# Design review: a minibinder against a Streptomyces DUF2993 domain-containing protein

Target sequence, possibly one domain of the protein: MPRLSTTPVSPAPSHRTAEPSPRTESPQGTARTCDISDLKAPDDHEAGRFSAEAWNMKGSRLELHDLVFGGVVTVDTAAGPKRALKFTAAAVTIRDLKMAVPVGPQIQHIDGAPGSTSTIRGDDITMYVESLTGTLSSIENLPAPPVLRLRLTPDTIPEWLYDAVGKLDLKLQLGLDDADIDQAGQTGGKLAIPGIHGYGTPR

Starting binder, 76 residues: RRRYRFPNARSASYRLGPRPSGRLGAVLTVTEDPDEPPEIIPIDPFDIEFEVDSDDVEVDLDNLYDPDLWARIEAQ

Computed backbone of the complex, before any changes:
């Protein structure tokens, strides 16, 4: 429980219906966030060594099943150590997948067929995220008004996500519209892409 | 740019890696008949775009970029 003392008048909060709206029912704006840039990020020795640059995945709809937040970690990359958000999931689905993978002077594009749903399934899906944005459209499998745009980075996360760190029995079901993810890397799972369309462009 | 389509594929997989020249290459492995060996198709991603019409196309994100890719396919 974050303590934030309101000092002059301090009624007991546990039995007052104070003025504040329930925080989970505040769909009108940006969720309150924490600056975690100074949070210690232990080395994740299971990550291995990732490429120097993150790759990007976009989708019109992202679903994350049994998502567990593992905190901020340090991963080894070809460009040196980087901070990343660690997540595990039982499954991930991405509608209208578009991947962009920088490889030297080139970008490899890997797209799913329009209207298709790509899936990540398998054991021990672990994602190391540098940036995730998306409009919250469902939580715990219930629809949410599409008014809250989430933005997660290793330096700034929503307060409710900070409170979930290390709670391995807290598994989240999240749906996000217009998702945009930069990943430092991922271990585990296989990504299935119906109707894959692949091509390269110069950078 | 040439466009390859695989409308009868049962399954496929896709990997990237440097050619011996250092230029980016890719390998698409396509199975149309499960009783036959998979077809291994080298791709120059700047010259060739491809499309596989199958629900069973896998990309292994651990190993999407494989620095030893061409050595592995030469050993087959």

The site combines an exposed stretch of backbone with a largely hydrophobic surface. Binder residues between P45 and V59 form backbone hydrogen bonds along the target's L191–G200 segment, while binder side chains reach target W55, V101, V103, Q108 and I110.

Nothing here is measured: all structures and binding effects are computational predictions. Each step is built on and compared with the baseline, the best design so far.

## Step 1: V57I + L64W

Binder loop residue V57 makes a backbone hydrogen bond with target I193 and rests against I196. Binder L64, also in a loop, touches target V101. With both replacements, the binder is predicted to hold the target less firmly. No reliable pose emerges, so contacts cannot explain the loss, although both side chains grow and crowding is plausible.

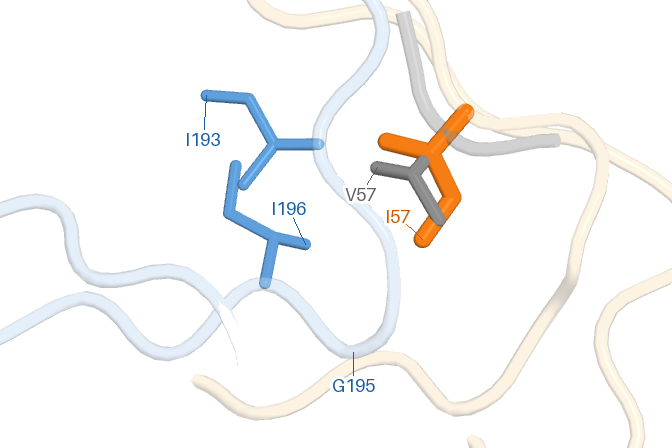
V57I beside target I193, G195 and I196, with the old side chain gray, the new one orange and target residues blue. Each close-up shows one of several predicted models, with close polar atoms joined by dashes; the text follows the consensus of the predictions, so the two can differ.

## Step 2: L24N + D60W

On the binder's strands, L24 touches target V103 and D60 forms a salt bridge with target K190. The computed effect on binding is about neutral, and the baseline stays.

The pose shifts: N24 hydrogen-bonds to target S51 and the backbone of E53 and P102, while W60 lies against target K190. These gains may offset the loss of the salt bridge and of contacts with target Q108.

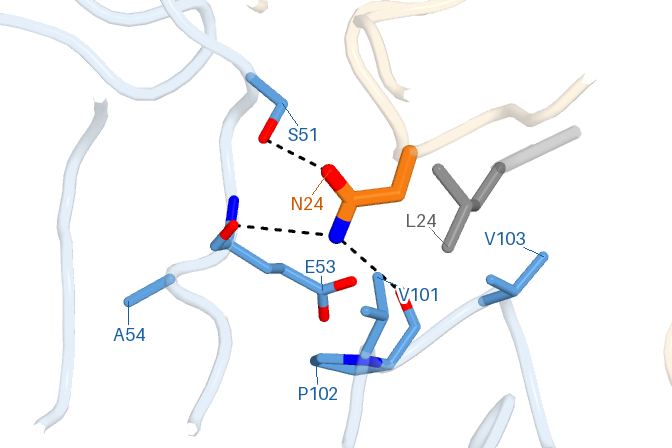
L24N, with the old binder laid onto the new pose, near target S51, E53, V101, P102 and V103.

## Step 3: V57A + D62Q

Binder V57 contacts target I193 and I196, while binder loop residue D62 touches target T187 and hydrogen-bonds to the G188 backbone. With the pair in place, the modelled binder engages the target far better, and both replacements carry forward.

Both positions keep their contacts. Nearby, binder E58 gains target A192 and binder L61 gains target M99, though V59 loses its packing against target L191. A smaller side chain or the removal of a charge may help this segment settle; neither replacement can be credited alone.

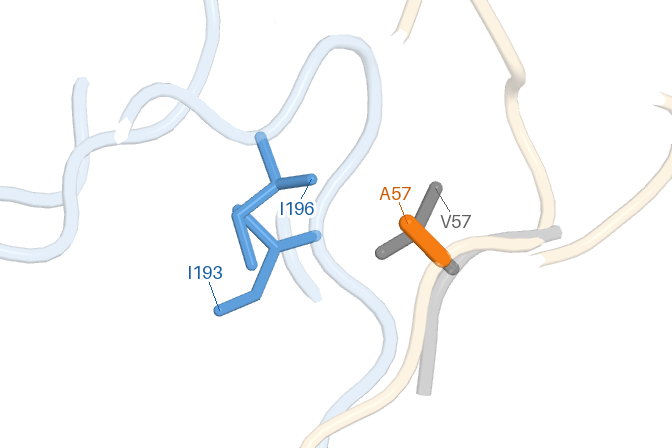
V57A beside target I193 and I196.

## Step 4: Y14T + P45S

Binder Y14, on strand 2, hydrogen-bonds to target Q108 and lies against it and I110. Binder loop residue P45 only grazes target Q106, Q108 and G200. If these replacements were made, binding would be expected to suffer, so the baseline stands.

In a shifted pose, the S45 backbone bonds to target Q106, but T14 scarcely reaches target I110 and I196. Threonine may be too short to do the tyrosine's work, and losing proline may loosen the loop.

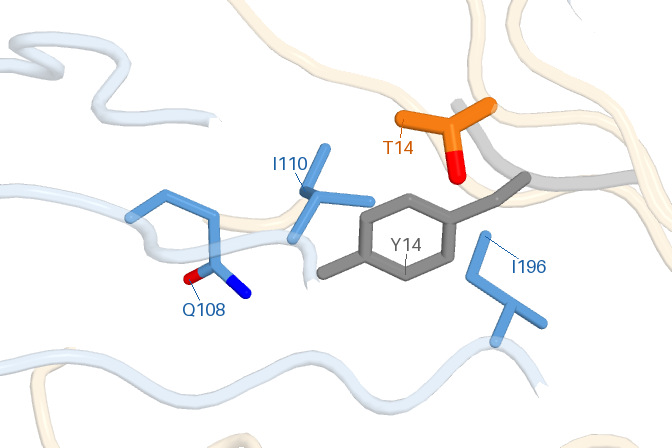
Y14T with target Q108, I110 and I196.

## Step 5: E51D + Q62M

Binder E51, on strand 5, brushes target G195–H197, and binder Q62 contacts target T187 and G188. The pair is predicted to impair binding and is dropped.

D51 now lies against target H197. M62 keeps target T187 but loses the hydrogen bond to G188, and binder L61 leaves target M99. Position 62 may need a polar group, though E51D could share responsibility.

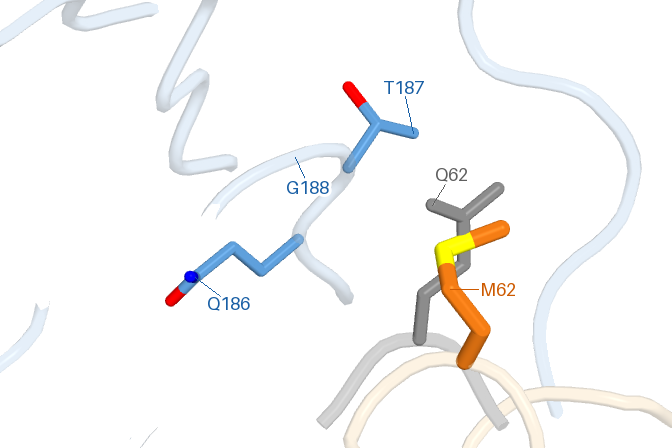
Q62M beside target Q186, T187 and G188.

## Step 6: L16P + L61F

Binder L16, on strand 2, touches target Q108, and binder loop residue L61 nestles among target W55, M99, Q186 and L191. With these replacements, the predicted hold on the target is far weaker.

The complex cannot be placed with confidence, so any reason is speculative. Proline removes a backbone hydrogen-bond donor from a strand, and phenylalanine may overfill the leucine's niche.

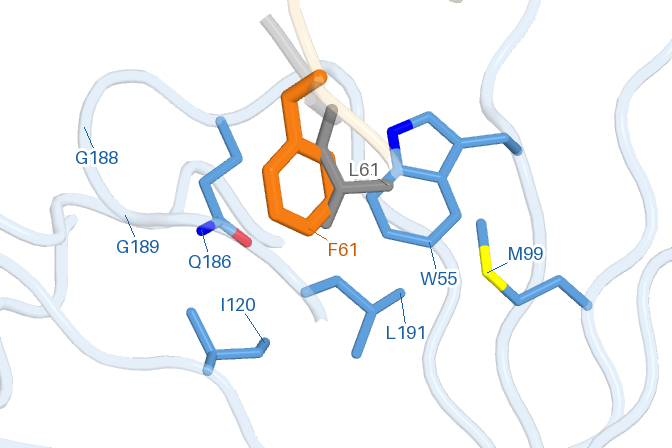
L61F among target residues including W55, M99, Q186 and L191.

## Step 7: Y14L + D60N

Binder Y14 contacts target Q108 and I110, and binder D60 rests against target K190. The computed effect of replacing them is unfavorable.

The binder moves, and L14 meets target I110 and I196 without bonding to Q108. N60 has no stable partner. Losing the tyrosine's polar tip, or the negative charge near a lysine, could account for the decline.

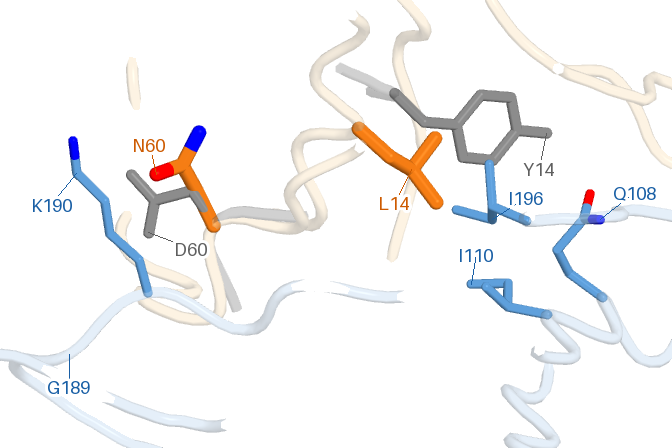
Y14L + D60N with target Q108, I110, G189, K190 and I196.

## Step 8: R72E

Binder R72 sits in the helix and has no lasting contact with the target. With R72E in place, the target is predicted to be engaged better than by the baseline, and the replacement is kept.

E72 makes no lasting contact either, so the interface does not explain the gain. The charge reversal may act through long-range electrostatics or the binder's own fold.

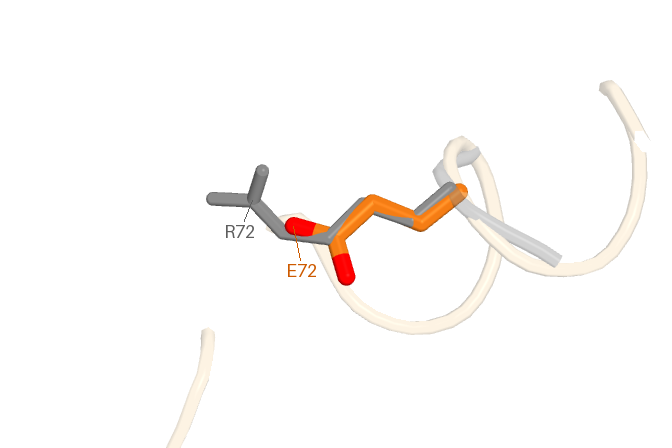
R72E, with no target residue close enough to draw.

## Step 9: I48V + S54N

Binder I48, on strand 5, lightly touches target G198 and Y199, and binder loop residue S54 shares a backbone hydrogen bond with target G195. If both were replaced this way, binding would be expected to weaken greatly. The new residues keep the same contacts, which leaves the loss unexplained.

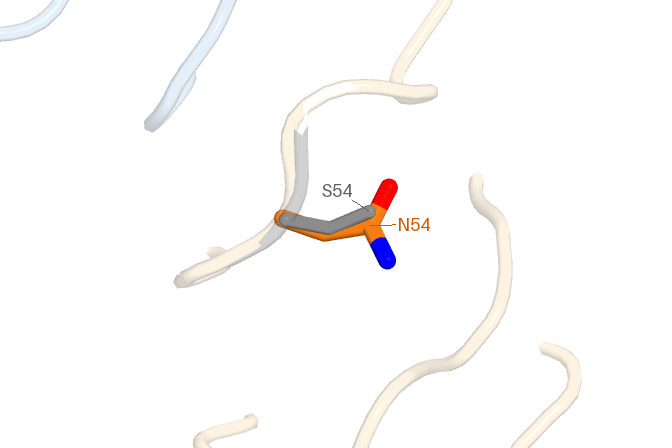
S54N, with no target residue near enough to show.

## Step 10: V52F

Binder V52, on strand 5, lies against target I196 and pairs with its backbone. V52F is predicted to impair binding severely and is set aside.

F52 keeps both interactions, and binder Y65 gains target S51, so the contacts reveal no cause. The ring may be awkward to accommodate in this pose.

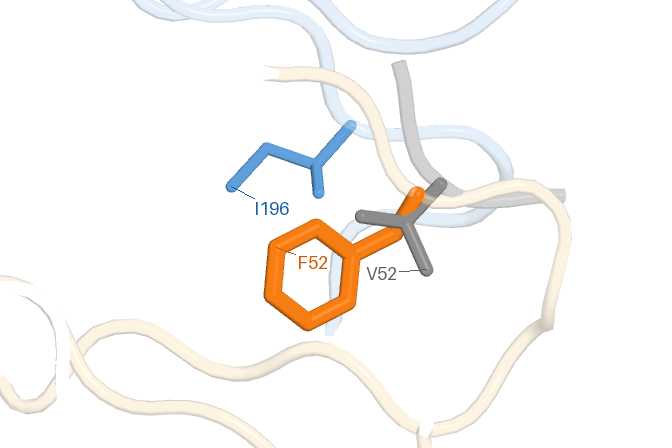
V52F beside target I196.

## Step 11: S21D + V52F

Binder loop residue S21 has no regular target partner, while binder V52 contacts target I196. With this pair, the modelled binder holds the target far less firmly.

D21 finds no partner, and F52 retains the valine's contacts. Since V52F alone fares similarly, it probably drives the loss, and S21D offers no rescue.

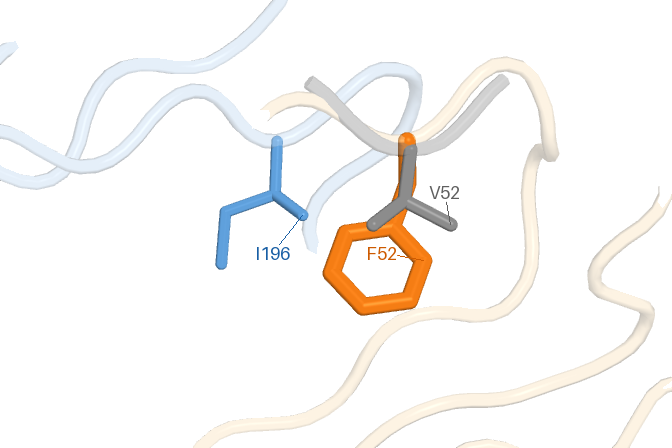
V52F with target I196.

## Step 12: L24E

Binder L24, on strand 3, lies against target V103 and Q106. The computed effect of glutamate here is unfavorable.

E24 keeps only target V103, and binder Y65 loses its contact with that valine. A charged group probably suits this hydrophobic spot poorly, whereas neutral asparagine is tolerated within the pair in step 2.

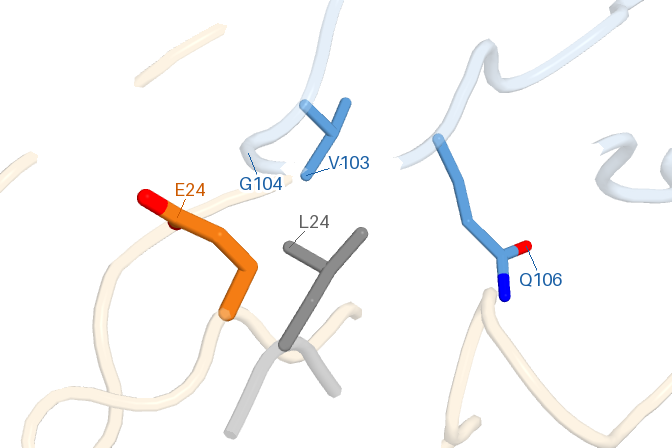
L24E near target V103, G104 and Q106.

## Step 13: V52F + S54N

Binder V52 and S54 pair with the backbone of target I196 and G195, respectively. With both replacements in place, predicted engagement is better, and this design becomes the baseline.

The pose shifts. F52 still touches target I196, but both backbone bonds disappear, as does the one between binder A57 and target I193. Binder L16 gains target W55, and binder D44 and P45 gain target Q106. V52F alone is far worse on the same baseline, so S54N reverses its effect, perhaps by allowing a placement that accommodates the ring.

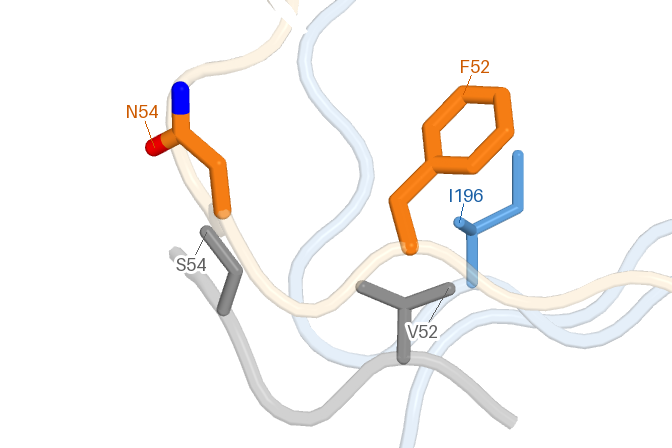
V52F + S54N with target I196.

## Step 14: N63I + W70F

Binder loop residue N63 hydrogen-bonds with target S51, W55 and the A184 backbone. W70, in the binder's helix, has no persistent target contact. If these replacements were made, binding would be expected to be badly compromised.

I63 lies against target W55, M99 and V101 but makes none of those bonds, and F70 stays off the interface. The lost polar network is the likelier cause, although W70F could disturb the binder's fold.

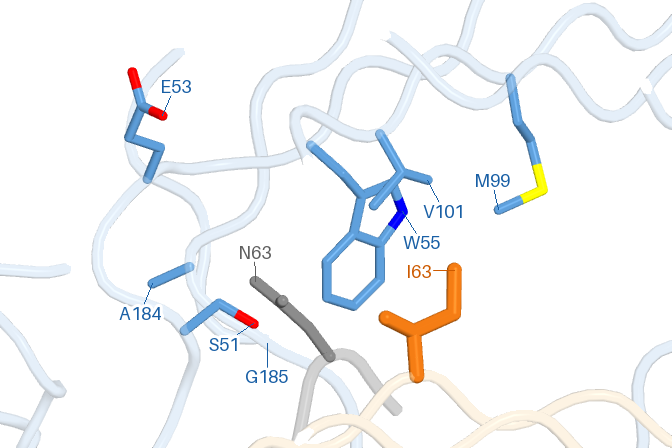
N63I among target residues including S51, W55, M99, V101 and A184.

## Step 15: E49N + F50A

On strand 5, binder E49 hydrogen-bonds to target H197 and touches Y199. Binder F50 covers target I110, I196 and G198 and pairs with the G198 backbone. Together the replacements are predicted to impair binding greatly.

The binder repositions, with N49 disengaged and A50 only skimming target G198–G200. Shortening both side chains probably removes a central anchor, though their separate shares are unknown.

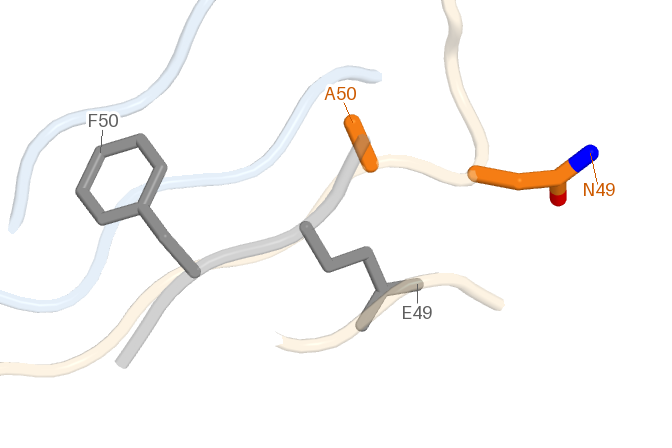
E49N + F50A, with the old binder laid onto the new pose and no target residue close enough to draw.

## Step 16: F46D + E51D

Binder loop residue F46 rests on target Q106, T201 and P202, while binder E51 grazes target I196 and H197. With two aspartates, the binder is predicted to hold the target far less firmly.

D46 retains only target Q106, and D51 gains a hydrogen bond to target H197. The missing aromatic surface may outweigh that bond, but E51D also appears in the unfavorable step 5 and could contribute.

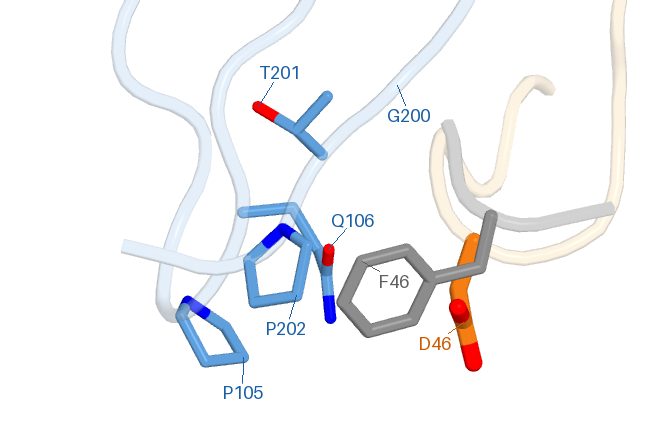
F46D near target P105, Q106, G200, T201 and P202.

## Final design: V52F + S54N + V57A + D62Q + R72E

The best design comes from step 13 and is predicted to bind far better than the start, with a confidently modelled interface.

Final sequence: RRRYRFPNARSASYRLGPRPSGRLGAVLTVTEDPDEPPEIIPIDPFDIEFEFDNDDAEVDLQNLYDPDLWAEIEAQ

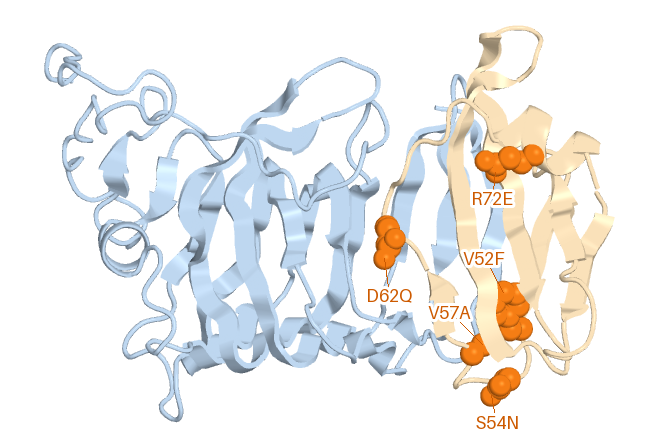
The whole final complex, with the target pale blue, the binder pale orange and side chains that differ from the start as orange spheres.

## What this target wants

The predictions favor backbone pairing with target L191, G198 and G200, supported by hydrophobic side chains. In the best design, binder F46 covers target T201 and P202, binder F50 covers target I110 and I196, and binder L61 fits among target W55, M99 and L191. Binder position 24 appears to prefer an uncharged residue near target V103.

They also favor specific polar groups: binder Y14 facing target Q108, binder E49 facing target H197, and binder N63 linking target S51, W55 and A184. Most of these preferences rest on paired replacements and remain tentative. On the binder, A57 and Q62 are supported as a pair, F52 only alongside N54, and E72 on its own despite lying outside the interface.

The predictions argue against trimming the binder's aromatic anchors, making its positions 62 or 63 hydrophobic, or placing an acid at 24. Proline in strand 2 and larger side chains at 57, 61 or 64 also warrant caution, since the pairs containing them yield no reliable pose.